Q: The target is a MerR family transcriptional regulator from Rhizobiaceae, and the binder is an 89-residue minibinder that covers a patch of helix and loop at the target's C-terminal end. These are the two starting sequences.

Target: MDDAARLNADRTSEPKALHSARKMPQIGLPDRLPPEPLTIADMAELFGVTHRTLHFYEEKGLISSERAGAMRVYGHDDVTRMAVVSACREGGMPVAVIQDMLGAMDEAATPEQADAIFRDTLVSCKRELTAGISTIRRQMQQIENLLNQVVPDHPAADETHPALTEREIQCLKMMADGLSIERIAAAFAITPLEADALEKDVIARLGAANRSQSIAKALIAGLISD

Starting binder: MSEEERRNELLERLAEELVRKGSPELGIVPSRNLKAYASLAVSLRFGSGFTEDEVRRLREVFEEFAKDEENRRALDKFVAFVERVLDAL

Backbone model:
């Protein structure tokens, strides 16, 4: 006798009925769902994954199936759960993190609690990805080194700056002093969107790729000083 | 966003972090020359965006900045800090 099958039956018969209100986020769902019951082929086609992937997710407890005779079948609630799993995997979330998240969401007393668990998990994962920026930088340096070996380094064709307006020079000085886009916008009495466009235009006119590089090129050109 | 644009944003953030963390740790005042040095150092290690002529001219800018003894000490401290951090990456 499989203990997992018995445990699934217990949850289906009582807690699931009391919590028939939606607890899973309604994200990544297809526009049109096939009628219940769905086969594994239906699930694979719906989410663009292999049968092997669906078996793996079931083995890890991320999704579950029920039986219609000897055949495994899925309901629309299982589609909703798989949509969450698929979206999280596409975002690079580790299986172990998804397991913990789904377990906590299943134990939540209300849909609002389940939504909070989901949001908190996403925030934590985003924080971890942000912290990995240095690793990505190192990988990018390796690729850039290879590109430099194949493609000669060329200066931008129109990198010579035209005379910057007084407004553009004032913007450049604020950029060099570390003012945020919001502070620059306030100083010019313009919107942050307009200030961002002004900064990007100044950066481009200096033949720079970003704000920090524009400061260096402005010093070379004598447009600013310390 | 292209891969190049993504890379340029990451390099900008690294240059900004070098100044933001290095200045208080070293007891120096951030300046436009230190910001420019951070950008150059990151670009030479991890990317591009400066021609050989621009690198040479920027080094001349730093040499002029460093004629003042206080600026020279600040620049020397910052250069050593940046080299240490980038070597660890």
């Amino acid at each position: 006798m499989d203990d997992a099958a018995r445990l699934n039956a217990d949850r289906t018969s009582e807690p699931k009925a009391l919590h028939s209100a939606r607890k899973m986020p309604q994200i990544g769902l297809p526009d049109r769902l096939p009628p219940e019951p769905l086969t594994i082929a239906d699930m694979a086609e719906l989410f663009g994954v292999t049968h092997r992937t669906l078996h793996f997710y079931e083995e890890k407890g991320l999704i579950s199936s029920e039986r219609a005779g000897a055949m495994r079948v899925y309901g629309h609630d299982d589609v909703t759960r798989m949509a969450v799993v698929s979206a999280c995997r596409e975002g690079g979330m580790p299986v172990a993190v998804i397991q913990d998240m789904l377990g906590a969401m299943d134990e939540a007393a209300t849909p609002e609690q389940a939504d909070a668990i989901f949001r908190d998990t996403l925030v934590s994962c985003k924080r971890e990805l942000t912290a990995g920026i240095s690793t990505i930088r190192r990988q990018m340096q390796q690729i850039e080194n290879l590109l430099n070996q194949v493609v000669p380094d060329h200066p931008a064709a129109d990198e010579t700056h035209p005379a910057l307006t007084e407004r553009e020079i004032q913007c450049l000085k604020m950029m060099a002093d570390g003012l945020s886009i919001e502070r620059i916008a306030a100083a010019f009495a313009i919107t942050p969107l307009e200030a961002d466009a002004l900064e990007k235009d100044v950066i481009a006119r200096l033949g720079a790729a970003n704000r920090s590089q524009s400061i260096a090129k402005a010093l070379i050109a004598g447009l600013i000083s310390d | 966003m292209s891969e190049e644009e993504r890379r340029n944003e990451l390099l900008e953030r690294l240059a900004e972090e070098l100044v933001r963390k290095g200045s208080p740790e070293l007891g120096i005042v951030p300046s436009r020359n230190l910001k420019a040095y951070a950008s150059l150092a990151v670009s030479l290690r991890f990317g591009s965006g400066f021609t050989e002529d621009e690198v040479r001219r920027l080094r001349e800018v730093f040499e002029e900045f460093a004629k003042d003894e206080e600026n020279r000490r600040a620049l020397d401290k910052f250069v050593a800090f940046v080299e240490r951090v980038l070597d660890a990456l």

What does that surface offer, and how does the binder hold it?

A: It is a mixed surface. The target's Ile215, Ala216, Leu219 and Ile220 form a greasy strip, with charged Lys217 and Asp177 close by. At one end lie polar Asn210, Arg211 and Ser212; at the other, the chain finishes in Ser225 and Asp226. The binder meets the greasy strip with Phe50, Leu58 and Val61. Its Glu54 forms a salt bridge with the target's Lys217, and its Arg32 forms one with Asp177. Its helix 1 reaches the polar end through Asn8 and Glu12, while Asn33 and Phe65 meet Asp226. All of this is computed: a structure prediction model supplies the poses, and its score for the interface stands in for the effect of each swap. Nothing here has been measured.

Q: Take helix 3 first, with glutamate 54 to tyrosine. How does that design compare?

A: It ranks far lower than the starting design, which stays the current lead. The binder's Glu54 packs on the target's Lys217 and Ile220 and pairs its negative charge with the lysine. Tyrosine has no charge to offer, which probably accounts for much of the loss. The model finds no reliable pose for this design, so its new contacts can't be read.

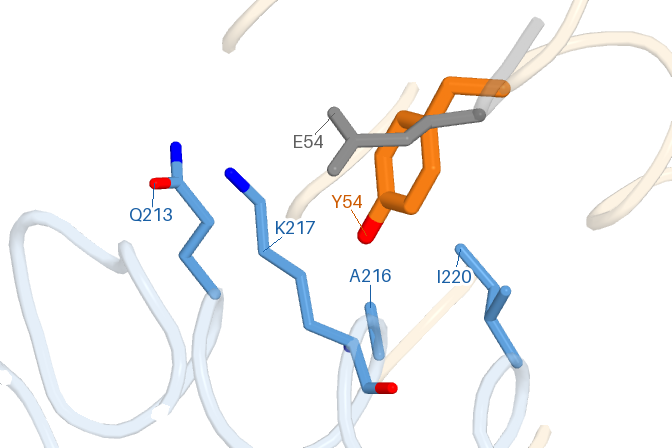
The binder's Glu54 (gray) and its replacement Tyr54 (orange), laid onto the earlier pose, with the target's Gln213, Ala216, Lys217 and Ile220 in blue. Throughout, dashed lines are the polar contacts of just the one model drawn; the discussion ignores those that don't recur across predictions.

Q: Phenylalanine 46 to glutamine, near the end of helix 2?

A: This one is inferior by the score, so the lead is unchanged. The binder's Phe46 has no lasting contact with the target, and the complex with Gln46 is not placed with confidence. The contacts therefore don't explain the drop. A large greasy residue that doesn't touch the target may be supporting the binder's own fold, but that is only an inference.

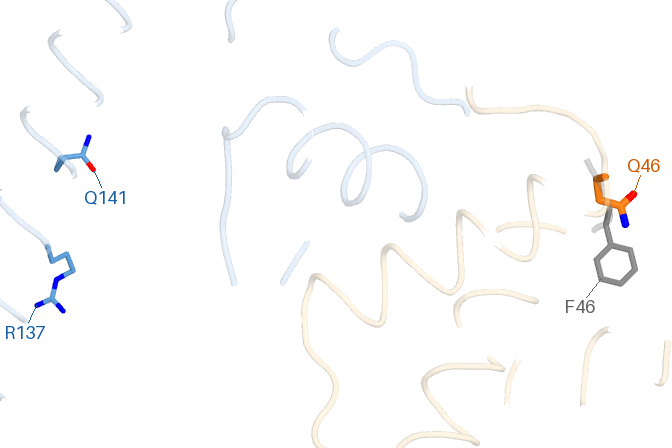
The swap of the binder's Phe46 to Gln46, with the target's Arg137 and Gln141 drawn.

Q: On helix 1, glutamate 12 to aspartate keeps the charge and shortens the side chain. What happens?

A: The swap is expected to enhance affinity, and the design becomes the current lead. Glu12 packs on the target's Asn210, Arg211 and Ser212 and hydrogen-bonds to the backbone of Ser212. Asp12 keeps that bond and adds another to Ser212 itself, though it packs only on Asn210. The shorter acid may simply suit this polar corner better. The whole pose also shifts a little, so the gain may not be entirely local.

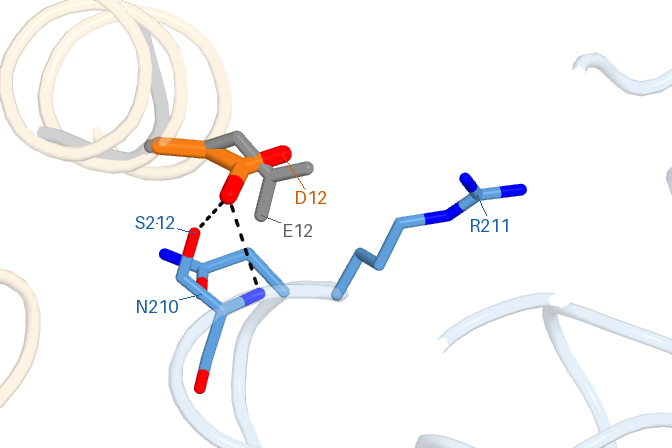
The binder's Glu12 replaced by Asp12, beside the target's Asn210, Arg211 and Ser212.

Q: Valine 61 to leucine, on helix 3?

A: It ranks level with the current lead and is not carried forward. Val61 packs on the target's Leu219; Leu61 does the same and reaches Ile220 too. Against that, the binder's Asn33 loses its backbone hydrogen bond to the target's Asp226 as the pose moves. The extra greasy contact and the lost bond may offset each other.

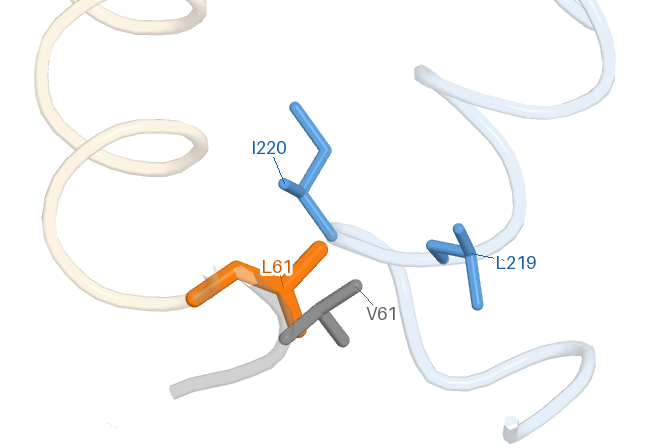
The binder's Val61 replaced by Leu61, with the target's Leu219 and Ile220.

Q: Phenylalanine 65 to tyrosine, further along the same helix?

A: There is no real change in rank, and the lead stands. Phe65 packs on the target's Asp226, and so does Tyr65. Both side chains are aromatic and of similar size, and the added hydroxyl picks up no new contact.

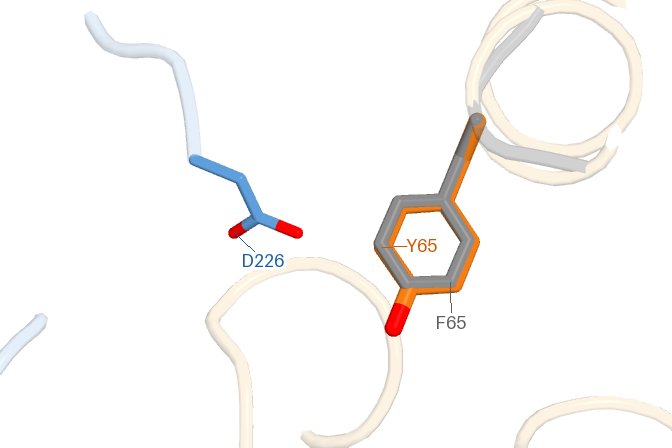
The binder's Phe65 replaced by Tyr65, next to the target's Asp226.

Q: Next, three swaps at once: glutamate 3 to tryptophan and arginine 7 to phenylalanine on helix 1, with glycine 49 to glutamine in the loop.

A: Together they are expected to reduce affinity severely, and none is kept. Glu3 has no steady contact with the target, and Arg7 only grazes its Ile143. Gly49 matters more directly, since its backbone hydrogen-bonds to the target's Lys217. No trustworthy pose emerges for the triple swap, and nothing separates the three, so the blame can't be assigned.

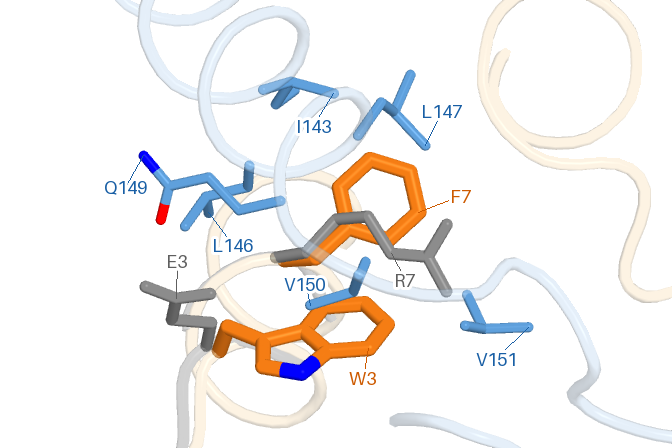
The binder's Glu3 to Trp3 and Arg7 to Phe7 swaps, laid onto the earlier pose, with the target's Ile143, Leu146, Leu147, Gln149, Val150 and Val151.

Q: Another trio: glutamate 16 to glutamine on helix 1, valine 29 to proline in a loop, and glutamate 60 to alanine on helix 3?

A: This design is superior by the score and takes over as the current lead, carrying all three swaps. None of the original residues holds the target steadily. Afterwards Gln16 brushes the target's Ser212, while Pro29 and Ala60 still make no steady contact. The pose shifts, but the contacts don't explain the gain, and it can't be credited to any one of the three.

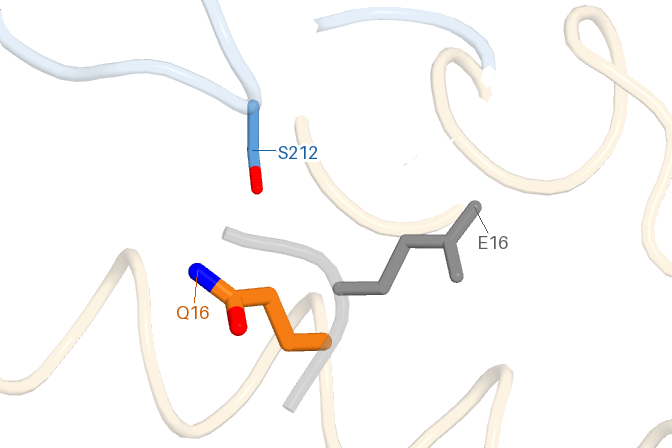
The binder's Glu16 replaced by Gln16, with the target's Ser212.

Q: Lysine 35 to isoleucine on helix 2, together with serine 48 to glycine in the loop?

A: The pair ranks higher, and both swaps join the current lead. Lys35 hydrogen-bonds to the backbone of the target's Ala176 and packs on Ile215. Ile35 gives up that bond but packs on both Ser212 and Ile215, and a greasy side chain plausibly suits a spot beside an isoleucine. The loop pays a price: the backbone bond from residue 48 to the target's Gln213 goes, as does one from the binder's Ser43 to the same residue. The two swaps are not tested apart, so the credit is shared.

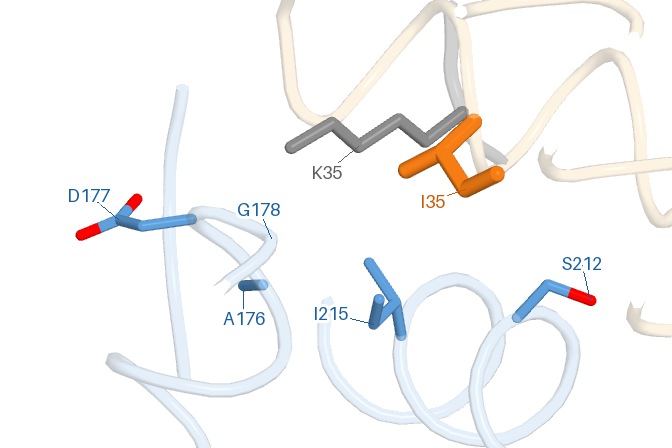
The binder's Lys35 replaced by Ile35, with the target's Ala176, Asp177, Gly178, Ser212 and Ile215.

Q: Now the greasy strip itself: phenylalanine 50 to tryptophan and leucine 58 to arginine?

A: That design falls far below the current lead, which is retained. Phe50 packs on the target's Gln213, Ala216 and Lys217, and Leu58 on Ala216 and Ile220. Arginine brings a positive charge to a greasy contact, with the target's Lys217 also nearby, which is a likely source of trouble. Tryptophan's share is unknown, and the model offers no dependable pose.

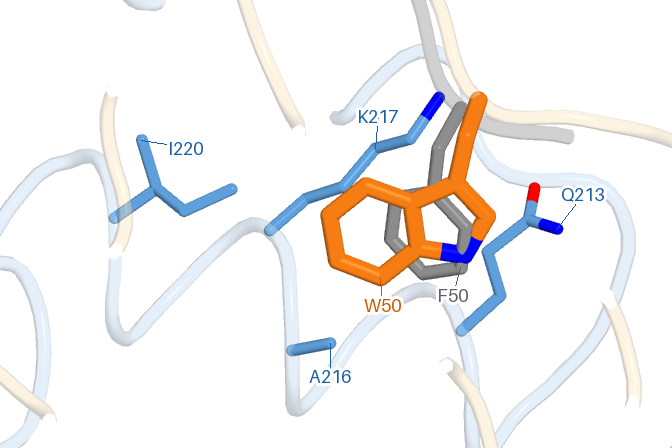
The binder's Phe50 replaced by Trp50, laid onto the earlier pose, with the target's Gln213, Ala216, Lys217 and Ile220.

Q: Alanine 36 to serine, glutamate 54 to lysine and leucine 58 to isoleucine, all in one design?

A: A steep fall in rank follows, and the lead doesn't change. Ala36 packs on the target's Ala216, Leu58 on Ala216 and Ile220, and Glu54 forms the salt bridge with Lys217. Lys54 would set positive against positive there, a probable contributor. Serine 36 and isoleucine 58 may matter too, since the three are never separated and the pose is unreliable.

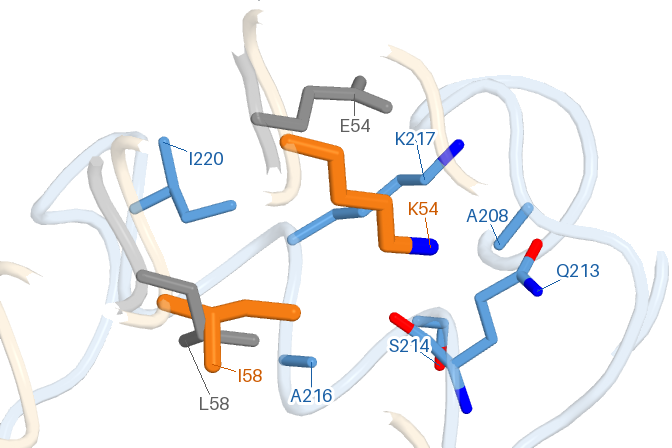
The binder's Glu54 to Lys54 and Leu58 to Ile58 swaps, laid onto the earlier pose, with the target's Ala208, Gln213, Ser214, Ala216, Lys217 and Ile220.

Q: Arginine 32 to asparagine on helix 2, paired with phenylalanine 65 to methionine on helix 3?

A: The pair is expected to reduce affinity, and the lead holds. Arg32 forms the salt bridge with the target's Asp177 and hydrogen-bonds to the chain end at Ser225 and Asp226. Asn32 keeps the hydrogen bonds and packs on Ile215 and Leu219, but, being uncharged, it loses the salt bridge. Met65 no longer touches Asp226, and the binder's Val61 comes off Leu219. Either swap could be responsible.

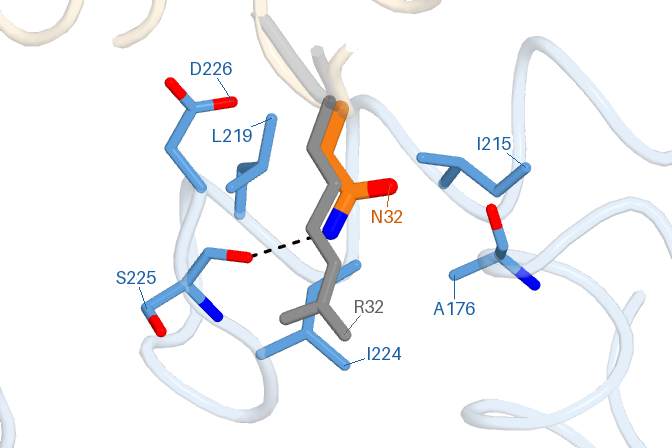
The binder's Arg32 replaced by Asn32, with the target's Ala176, Ile215, Leu219, Ile224, Ser225 and Asp226.

Q: Asparagine 33 to histidine, right beside it?

A: By the score this is inferior, and it is set aside. Asn33 holds the target's Asp226 with two hydrogen bonds, one from its backbone and one from its side chain. His33 packs on Asp226 and Leu219 but makes neither bond. The binder's Arg32 and Phe65 also lose contacts with Asp226 as the pose shifts. Losing polar contacts at the chain end probably outweighs the added packing.

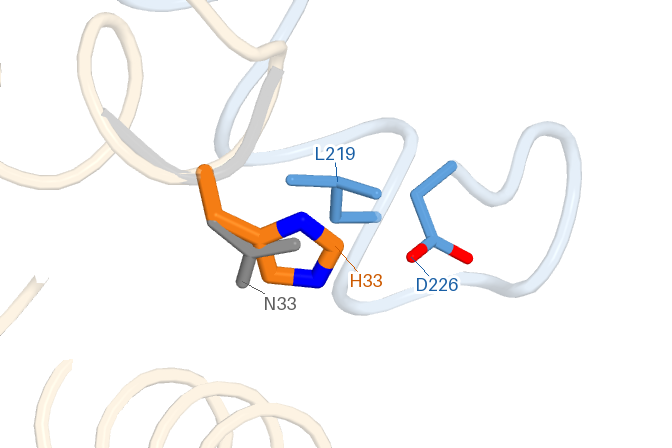
The binder's Asn33 replaced by His33, with the target's Leu219 and Asp226.

Q: Aspartate 12 to tyrosine, combined with phenylalanine 50 to leucine?

A: The combination ranks far lower, leaving the lead in place. Asp12 makes two hydrogen bonds to the target's Ser212, one of them to its backbone, and packs on Asn210 and Arg211. Tyrosine is bulkier and lacks the acid's charge. Leu50 is greasy but not aromatic. Either change could hurt, the design doesn't separate them, and no firm pose is available.

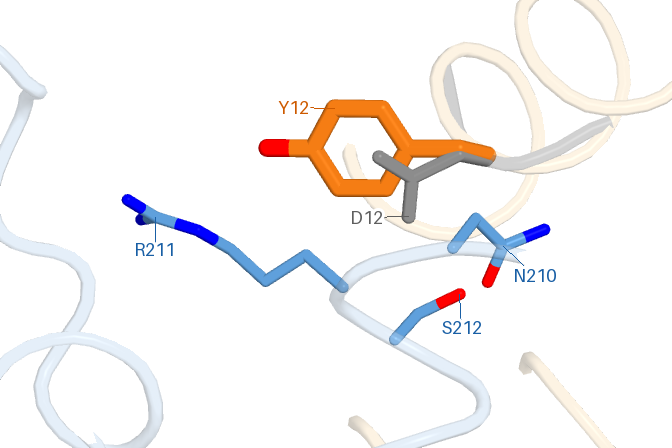
The binder's Asp12 replaced by Tyr12, laid onto the earlier pose, with the target's Asn210, Arg211 and Ser212.

Q: Phenylalanine 65 to leucine, this time alone?

A: It ranks lower than the current lead and is dropped. Phe65 packs on the target's Asp226, whereas Leu65 has no steady contact. The binder's Asn33 loses its backbone bond to Asp226, and Val61 its packing on Leu219. Since tyrosine holds level here, an aromatic ring seems to be what the position needs.

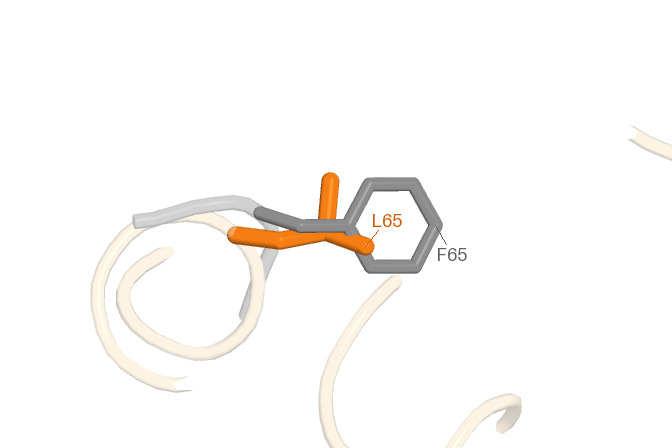
The binder's Phe65 replaced by Leu65, with no target residue close enough to be drawn.

Q: And phenylalanine 50 to alanine, also alone?

A: Affinity is expected to drop sharply, so Phe50 stays. Alanine is too small to replace the packing on the target's Gln213, Ala216 and Lys217, and it makes no steady contact. Neighbors suffer as well: the binder's Gly49 loses its backbone bond to Lys217, Glu54 its packing on Lys217, and Asn33 its backbone bond to Asp226.

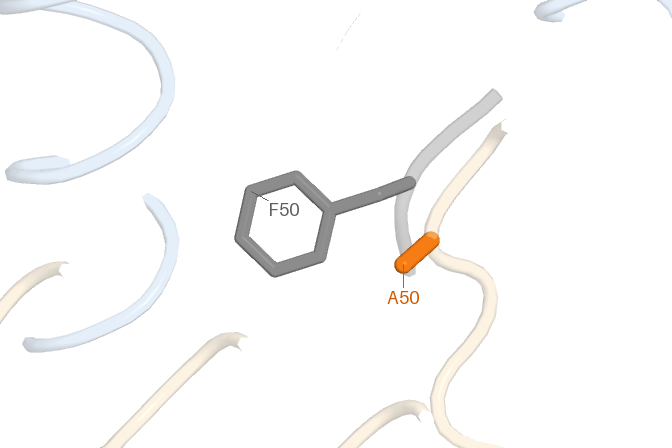
The binder's Phe50 replaced by Ala50, with no target residue close enough to be drawn.

Q: Alanine 15 to isoleucine on helix 1, with leucine 58 to phenylalanine and phenylalanine 65 to alanine on helix 3?

A: This trio is much inferior by the score, and the lead survives it. Ile15 does gain packing on the target's Ser212, where Ala15 only skims it. But Phe58 keeps Ile220 and loses Ala216, and Ala65 loses Asp226. The binder's Ser39 also lets go of Ser212 and the backbone of Gln213, and Val61 leaves Leu219. Losing the ring at 65 probably contributes, though the shares can't be divided.

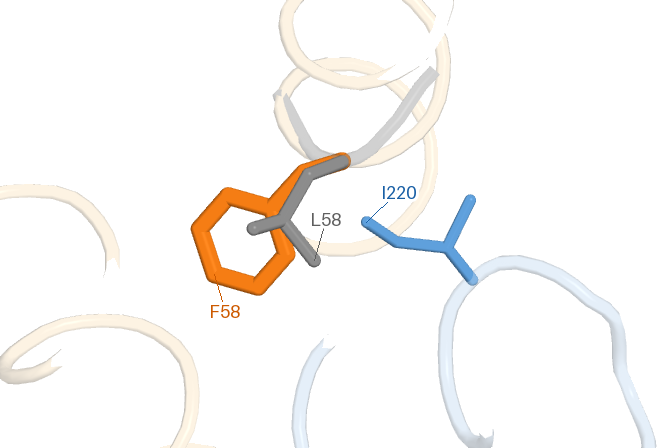
The binder's Leu58 replaced by Phe58, with the target's Ile220.

Q: Leucine 11 to asparagine, on helix 1 next to Asp12?

A: The swap ranks higher and is carried forward. Leu11 has no steady contact with the target, and Asn11 only skims its Asn210. In the loop, Gly48 gains a backbone hydrogen bond to Gln213 while Gly49 loses its own to Lys217. A polar side chain may suit this polar edge better than a greasy one, but the contacts explain little of the gain.

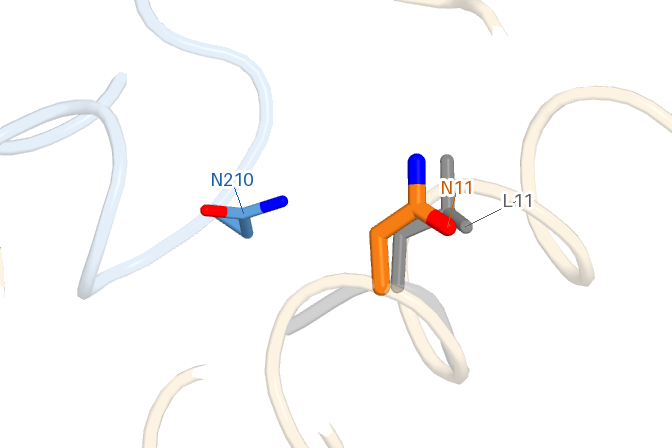
The binder's Leu11 replaced by Asn11, with the target's Asn210.

Q: Which design finishes as the best, and how far has it come?

A: The last one, with asparagine 11, ranks far above the starting design. It also carries aspartate 12, glutamine 16, proline 29, isoleucine 35, glycine 48 and alanine 60, and its predicted interface is confident.

Final binder: MSEEERRNELNDRLAQELVRKGSPELGIPPSRNLIAYASLAVSLRFGGGFTEDEVRRLRAVFEEFAKDEENRRALDKFVAFVERVLDAL

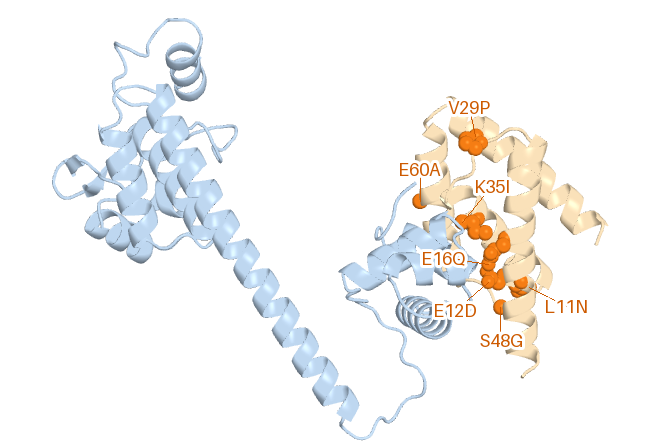
The whole final complex, with the target in pale blue, the binder in pale orange, and side chains that differ from the start as orange spheres.

Q: So what does this target want from a binder?

A: The predictions favor a greasy center with polar and charged contacts around it. Position 50 matters most clearly: cutting phenylalanine to alanine is costly by itself, and designs with tryptophan or leucine there also do badly, though alongside other swaps. Leucine 58 is best left alone, with the caution that arginine, isoleucine and phenylalanine are tried only in company. Position 61 needs a greasy side chain against the target's Leu219, and valine and leucine serve equally. Position 65 wants an aromatic ring near Asp226: phenylalanine and tyrosine rank alike, and leucine ranks lower.

Charge should match the target. An acid at 54 answers Lys217; tyrosine alone fails there, and the design with lysine fares no better. Arginine 32 pairs with Asp177, though its replacement is tested only together with a swap at 65. Asparagine 33 suits the chain end at Asp226 better than histidine does. At 12, a short acid is favored over a longer one beside Ser212.

Isoleucine at 35 looks promising next to Ile215, although it arrives together with glycine 48. Finally, residues that miss the target still count: changing phenylalanine 46 hurts and changing leucine 11 helps, for reasons the contacts don't show. What to avoid, then, is shrinking the ring at 50, losing the one at 65, or removing the acid at 54. Whether any of these designs truly binds remains unknown.